# A minibinder against a Methanoregula phage tail protein

The target is a phage tail protein from Methanoregula sp.

Target sequence: MPTAQRQDPLPAFRFRVEKEGLPIRQVTGVTGLVLESGLSFPATPGTVPPSNPNIVLQRGVTDGTEFWDWVQMTRKDYSLRYDIRIVLMDADGNDVIVWHVVKAYPVRWSGPDLFADTNAVAFETLELGYDHIVWELPDGTPV

Starting minibinder: SPEEERLLKRLIQLVNEIREVAKKYPPDAPPSQELQAKAARVLEQMINAQQRAIARYQREGAASQ

The two are predicted to dock like this:
Amino acid sequence: MPTAQRQDPLPAFRFRVEKEGLPIRQVTGVTGLVLESGLSFPATPGTVPPSNPNIVLQRGVTDGTEFWDWVQMTRKDYSLRYDIRIVLMDADGNDVIVWHVVKAYPVRWSGPDLFADTNAVAFETLELGYDHIVWELPDGTPV
Amino acid sequence: SPEEERLLKRLIQLVNEIREVAKKYPPDAPPSQELQAKAARVLEQMINAQQRAIARYQREGAASQ
């Protein structure tokens, strides 16, 4: 009686996220880590420079409730801000670089996509606004 | 995937360059900002490459049904 198992490929890199030192496990995608300051001058004098985009965290739906809990806390107190660290790791688990996201807050939470195809992994996403991002070396030294 | 590995190596190289430049320049100086912008573009390419690999894997699994 064989049980068929399908193995996913091991990724070359992964992310972990820490909110005020508390890990948010199983983050599978991060977008919006774009630093455009310094090279993003307005083409038209007198305009406001572009702001950095919101960060979007993505993970597969799990029994963890960390995204939901953060959203619920913020609904109770809209002034809540937390620093988070987004850590890029290689396949061996070594830290490569850290983004310290200062004063982050949830803007939008989305549950599984209603239009996902068959066999698609269900995902949840959390869109974050923030004050600014600091790049850090793995030892915490700002760059 | 080999593309992801190549891009990761490039990012690590850029992080090392950022570390060296940070000894001479503050983070908001043009040399530091230029390297950070390059690293951000490589990171975007890495994320896109990983998403493409995942999508391809899922399509091949679905096509076998």

Nothing here is measured in a laboratory: every structure, and every effect of a replacement, is a computed prediction.

## The end of helix 2 and the helical faces

The first round makes the replacement G61L near the end of the binder's helix 2, where the glycine only grazes target R6. In this variant, interaction with the target is predicted to be favored over the start, and G61L is carried forward. The leucine lightly touches target V121. So small a contact may not explain the whole gain, and leucine's greater tendency to form a helix could contribute.

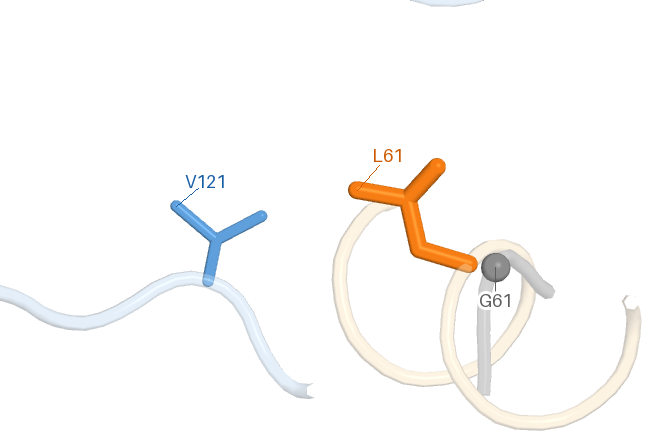
G61L beside target V121, with the old binder laid onto the new pose, the old side chain gray, the new one orange and the target's residues blue. In every panel, a dashed line is a polar contact in that particular model; some don't hold up in repeat predictions, and the text doesn't count them.

V21T alters a helix 1 valine that has no lasting contact with the target. The prediction marks it as probably a better binder than the best design so far, and it is kept. The threonine makes no lasting contact either, but binder R19 gains a salt bridge to target D139, while binder V15 and Q36 settle against target L137 and W135, respectively. The benefit therefore appears to be indirect.

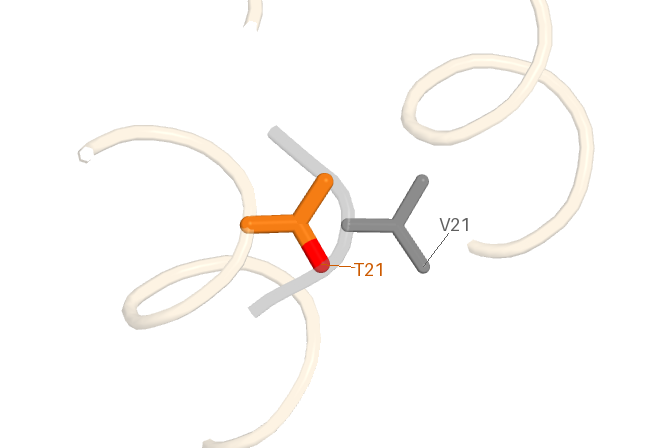
V21T, with no target residue near enough to be drawn.

Q65M replaces the binder's terminal glutamine, which brushes target T118 and A120. Relative to the best design so far, it is expected to make a looser binder, so the glutamine stays. The methionine rests on target N119, but binder I47 loses target L33 and binder Y57 loses target F123. A contact made by a presumably mobile terminus may be poor compensation for packing along the helix.

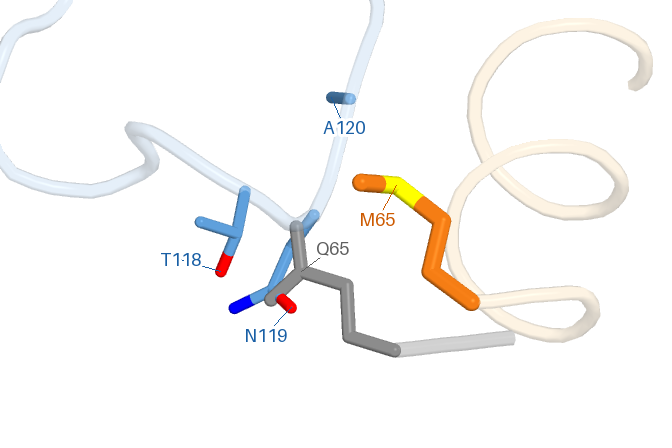
Q65M with target T118, N119 and A120.

L11E puts a glutamate in helix 1, where the leucine lies against target I97. The computed verdict on binding is strongly unfavorable, and the replacement is dropped. The binder shifts, and the glutamate scarcely reaches target L88 and W99. These largely nonpolar neighbors probably offer a carboxylate little in return for the water it must shed.

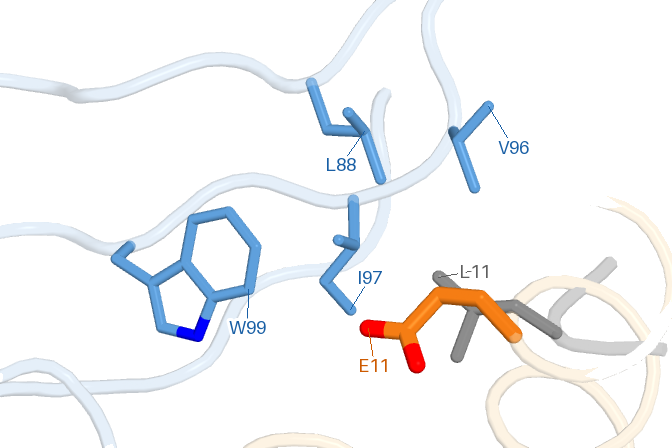
L11E with target L88, V96, I97 and W99.

L43I changes the branching of a helix 2 leucine that sits on target L35 and W99. With this variant, the modelled interaction is essentially unaffected, and the leucine is retained. Isoleucine reaches the same two residues, which suggests that either branched shape can cover this hydrophobic patch.

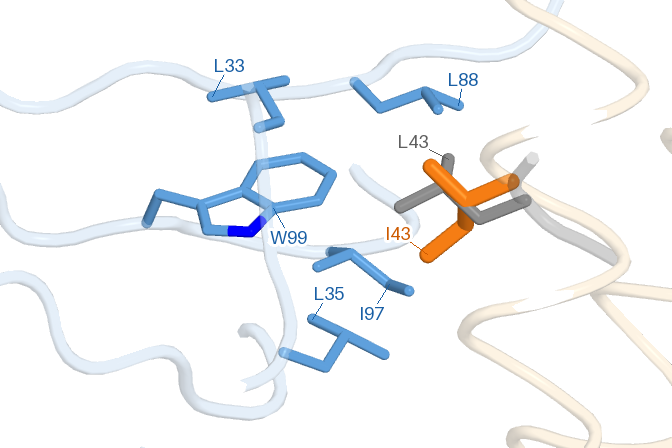
L43I with target L33, L35, L88, I97 and W99.

## The surfaces around target W135 and R14

Q36I+M46Y changes two positions in helix 2. Binder Q36 hydrogen-bonds to target S37 and leans on W135, while binder M46 lies against target F13. The pair is predicted to give a better binder, and both replacements are carried forward.

The isoleucine now contacts target L35 and W135, and the tyrosine lies against target R14 and F15. The binder also shifts: its E5 forms a salt bridge with target R14, and its L8 leaves target F13 and D90 for R14 and L88. Isoleucine plausibly suits its nonpolar neighbors, and an aromatic ring offers a broad face to arginine and phenylalanine, but this round cannot divide the credit between them.

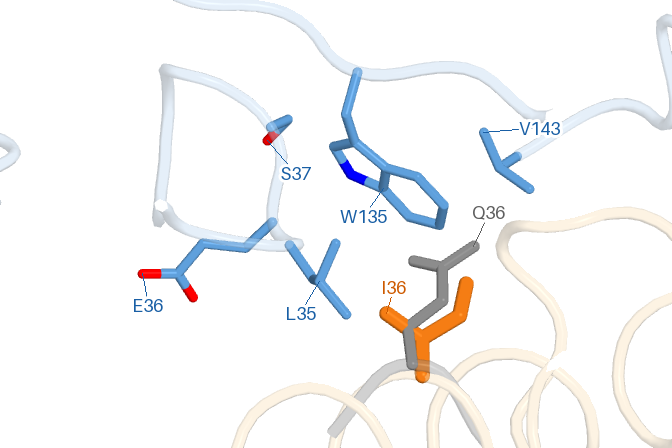
Q36I with target L35, E36, S37, W135 and V143.

P31E+Y46I replaces a proline early in helix 2, which has no persistent target contact, together with the tyrosine on target R14 and F15. The expected result is a far looser binder than the best design so far, and neither replacement is kept. The variant cannot be placed reliably on the target. Loss of the aromatic ring is one possible cause, and altered geometry near the start of the helix is another.

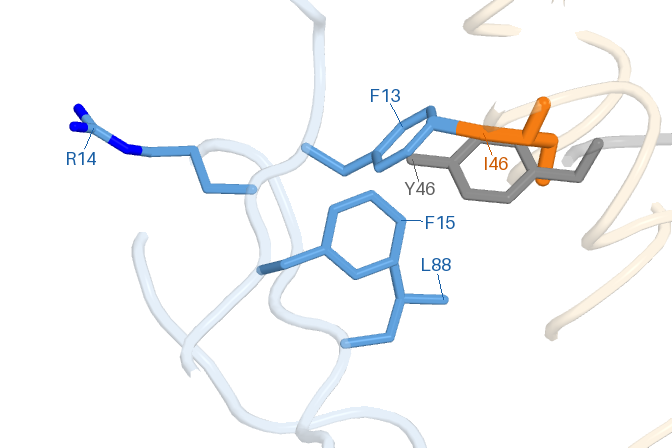
Y46I with target F13, R14, F15 and L88.

L8Q+I47L alters both helices: binder L8 contacts target R14 and L88, and binder I47 contacts target T31 and L33. Here the predicted verdict is strongly unfavorable, and the pair is discarded. No dependable arrangement of the complex emerges. Glutamine may be too polar for its site, or leucine the wrong shape for its own, but the two effects are not separated.

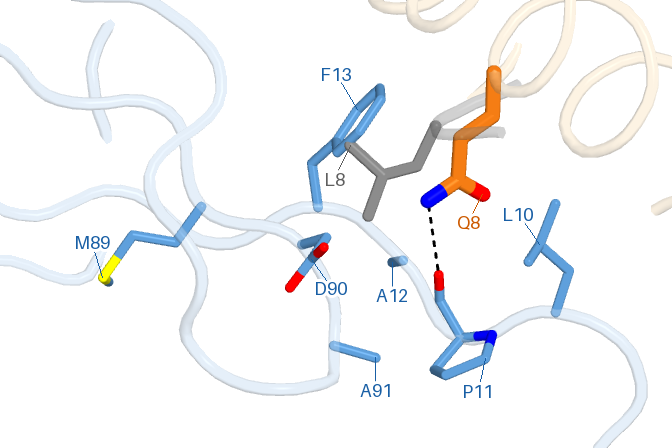
L8Q with target residues L10 to F13 and M89 to A91.

E4W introduces a large ring near the start of helix 1, where the glutamate just reaches target A12. Under this replacement, interaction is predicted to be about unchanged, so the glutamate remains. The tryptophan lies on target P11 and F13, and binder Y46, A53 and I54 also gain contacts with that phenylalanine. However, binder E5 and Y46 both lose target R14, and the gains and losses may roughly cancel.

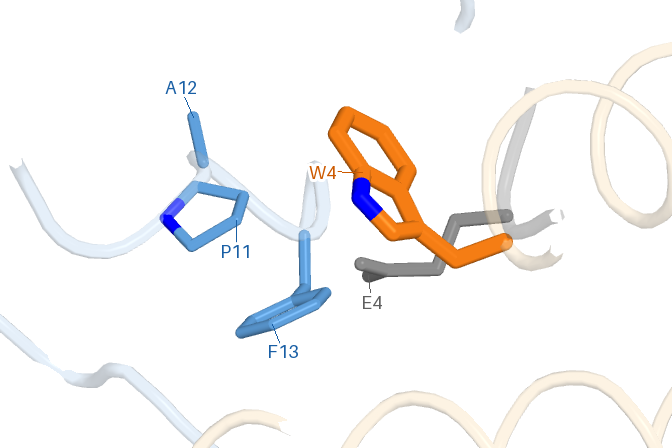
E4W with target P11, A12 and F13.

## Along helix 2

A39W enlarges a binder alanine that lightly touches target L35. The computation marks this as probably a much worse binder, and the alanine is kept. The bound position becomes uncertain. Position 39 lies on the same helical face as binder I36 and L43, so a tryptophan there may prevent both from reaching the target.

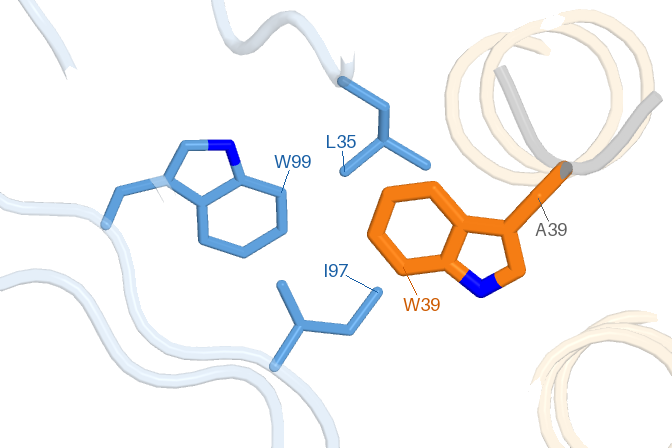
A39W with target L35, I97 and W99, the variant laid onto the earlier design's pose.

A62L enlarges another alanine, at the end of helix 2, which skims target V121. The variant is expected to bind neither more tightly nor more loosely than the best design so far, and it is not adopted. The leucine rests against target A120. This edge of the interface seems to have room for a larger side chain but little to offer it.

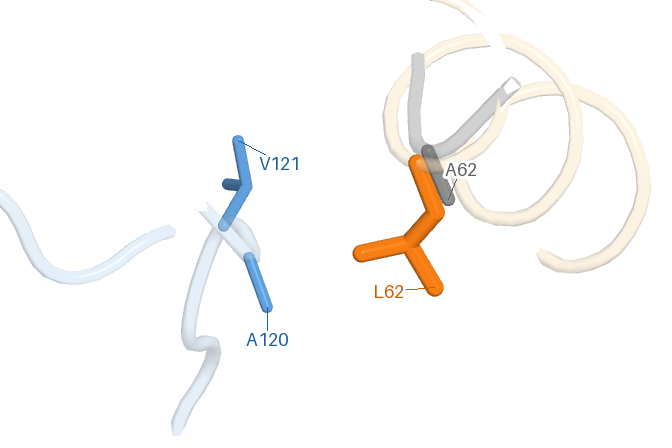
A62L with target A120 and V121.

Y57E removes the binder ring that lies on target L10 and P11. For this replacement, the modelled verdict is strongly unfavorable, and the tyrosine stays. No reliable complex is obtained. Aromatic rings generally fit well against proline and leucine, and a smaller, charged side chain probably cannot cover this loop in the same way.

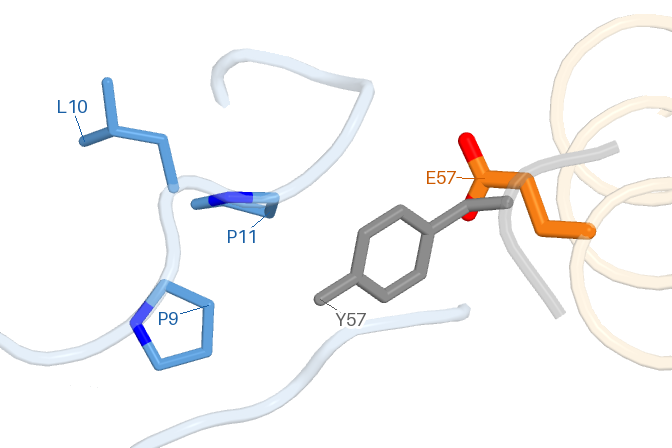
Y57E with target P9, L10 and P11.

## The target's strands and adjoining loops

L8M changes only the helix 1 leucine that meets target R14 and L88. In this variant, interaction is predicted to be heavily disfavored, and the leucine is retained. Methionine keeps both partners, yet binder E5 and Y46 lose target R14, and binder Q50 loses target G29. Leucine's compact shape may support the surrounding contacts in a way that a flexible chain does not.

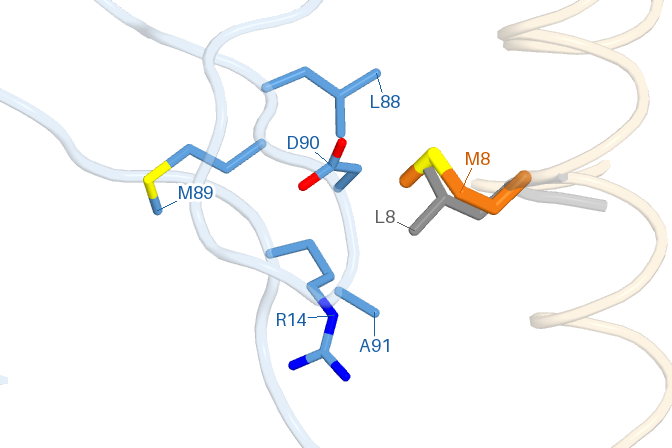
L8M with target R14, L88, M89, D90 and A91.

Q51Y replaces a helix 2 glutamine that rests on target T31 and hydrogen-bonds to target Q58. The prediction is of a probably much poorer binder, which is set aside. Its position on the target is unresolved. A bulky, rigid tyrosine may be unable to reproduce the amide's hydrogen bond within the space available.

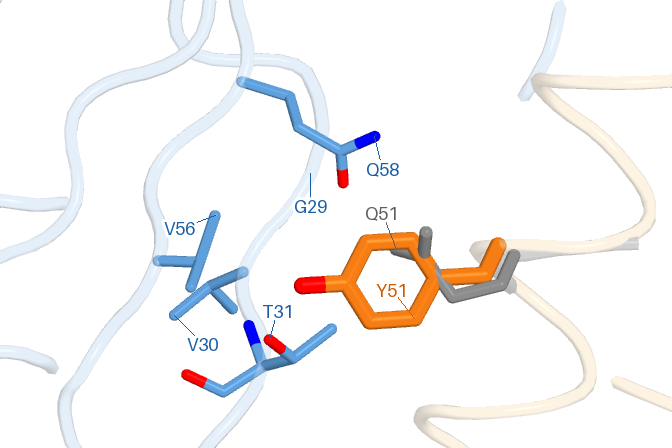
Q51Y with target G29, V30, T31, V56 and Q58, the variant laid onto the earlier design's pose.

E4A shortens the helix 1 glutamate that grazes target A12. Compared with the best design so far, it is expected to bind far more loosely, and it is rejected. The alanine has no sustained contact, and the binder shifts, losing the salt bridge from its E5 to target R14 and the packing of its L8 against target R14 and L88. The glutamate's faint contact does not explain so large an effect, and since tryptophan is tolerated, lost charge alone is unlikely to do so.

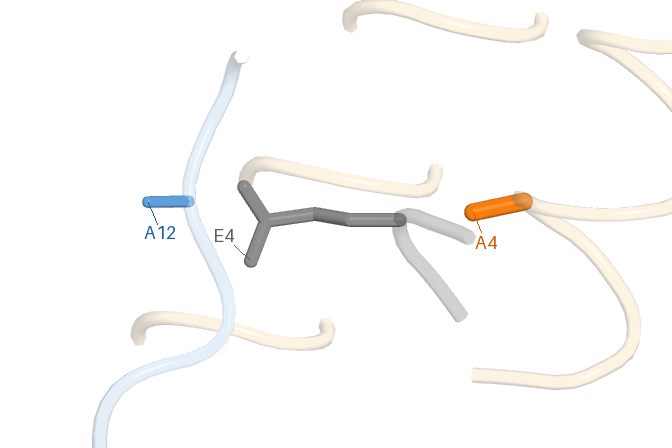
E4A with target A12.

I12L moves a methyl branch in the helix 1 residue that sits against target D90 and V96. The computed verdict on binding is sharply unfavorable, so isoleucine stays. The variant has no trustworthy bound position. Because size and hydrophobicity hardly change, the site probably depends on side-chain shape.

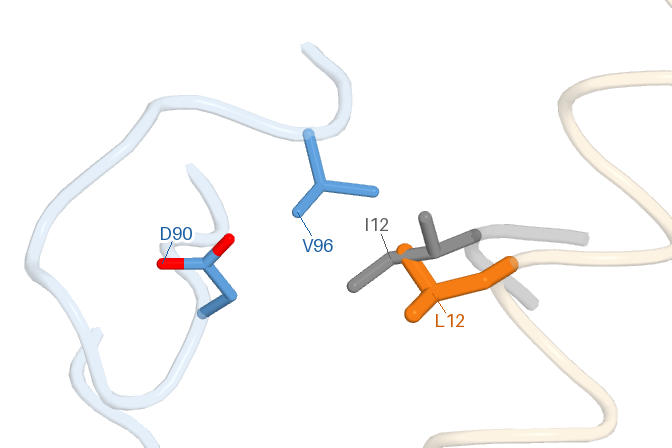
I12L with target D90 and V96.

L43M returns to the helix 2 leucine, which now contacts target L33, L35 and W99. With methionine here, the modelled interaction is strongly disfavored, and the replacement is dropped. No convincing placement of the binder is found. Isoleucine is tolerated here, albeit in an earlier design, so the patch may need a compact, branched side chain.

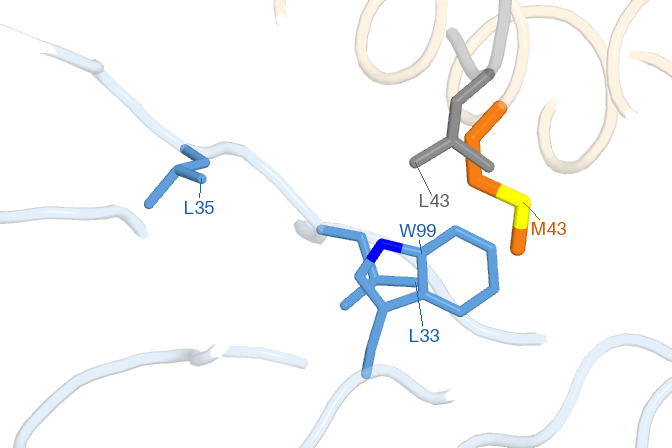
L43M with target L33, L35 and W99.

I36L alters the binder isoleucine that rests on target L35 and W135. It is computed to be probably a much worse binder, and isoleucine is kept. Leucine retains both partners, so local contacts do not explain the result. Farther away, binder E5, L11 and Y57 lose target R14, I97 and P11, respectively, which hints that branching here influences how both helices sit.

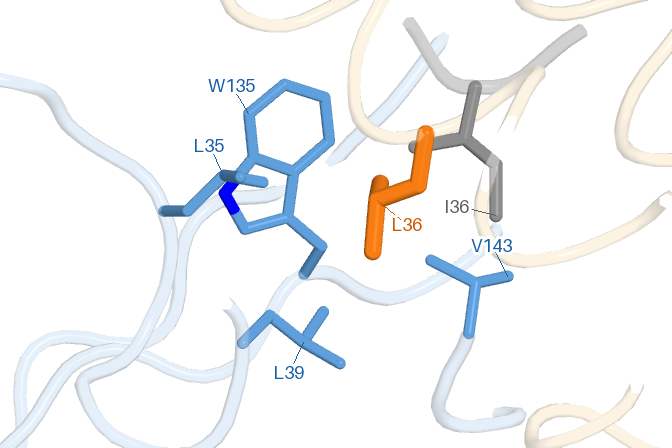
I36L with target L35, L39, W135 and V143.

## The interface as a whole

The best design overall carries G61L+V21T+Q36I+M46Y. It is predicted to bind far better than the starting minibinder, and its interface is modelled with confidence.

Its sequence is: SPEEERLLKRLIQLVNEIRETAKKYPPDAPPSQELIAKAARVLEQYINAQQRAIARYQRELAASQ

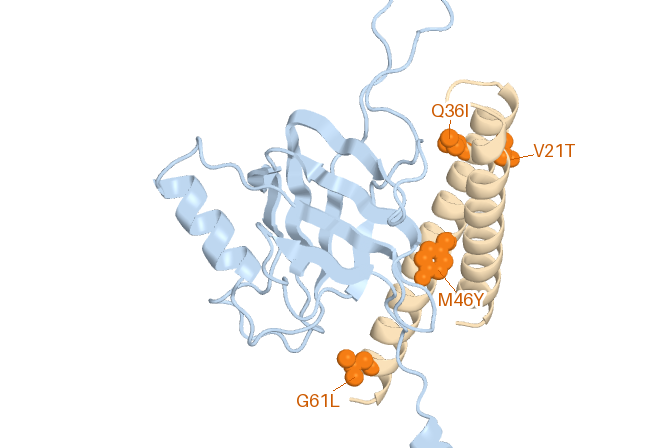
The whole final complex, with the target pale blue, the binder pale orange and the side chains that differ from the start shown as orange spheres.

The predictions favor a binder that covers the target's hydrophobic surface with branched, nonpolar side chains. In helix 1, binder L8, L11, I12 and V15 cover target L88, V96, I97 and L137. In helix 2, binder I36, L43 and I47 cover target L33, L35, W99 and W135. Shape appears to matter alongside hydrophobicity, with leucine preferred at binder position 8, isoleucine at 12 and 36, and either tolerated at 43.

Around this core, the favored design places aromatic Y46 against target R14 and F15, and aromatic Y57 against target L10 and P11. Binder Q50 and Q51 supply hydrogen bonds to the backbone of target V30 and to target Q58, while binder E5 and R19 pair with the opposite charges of target R14 and D139. Threonine at binder position 21 and leucine at 61 are also favored, despite limited direct contact.

The predictions argue against a negative charge at binder positions 11 and 57, large rings at 39 and 51, alanine at 4, leucine at 12 and 36, and methionine at 8, 43 and 65. Added packing at the rim, from positions 4, 62 or 65, brings no predicted gain, so the favored course is to preserve the close fit of the core.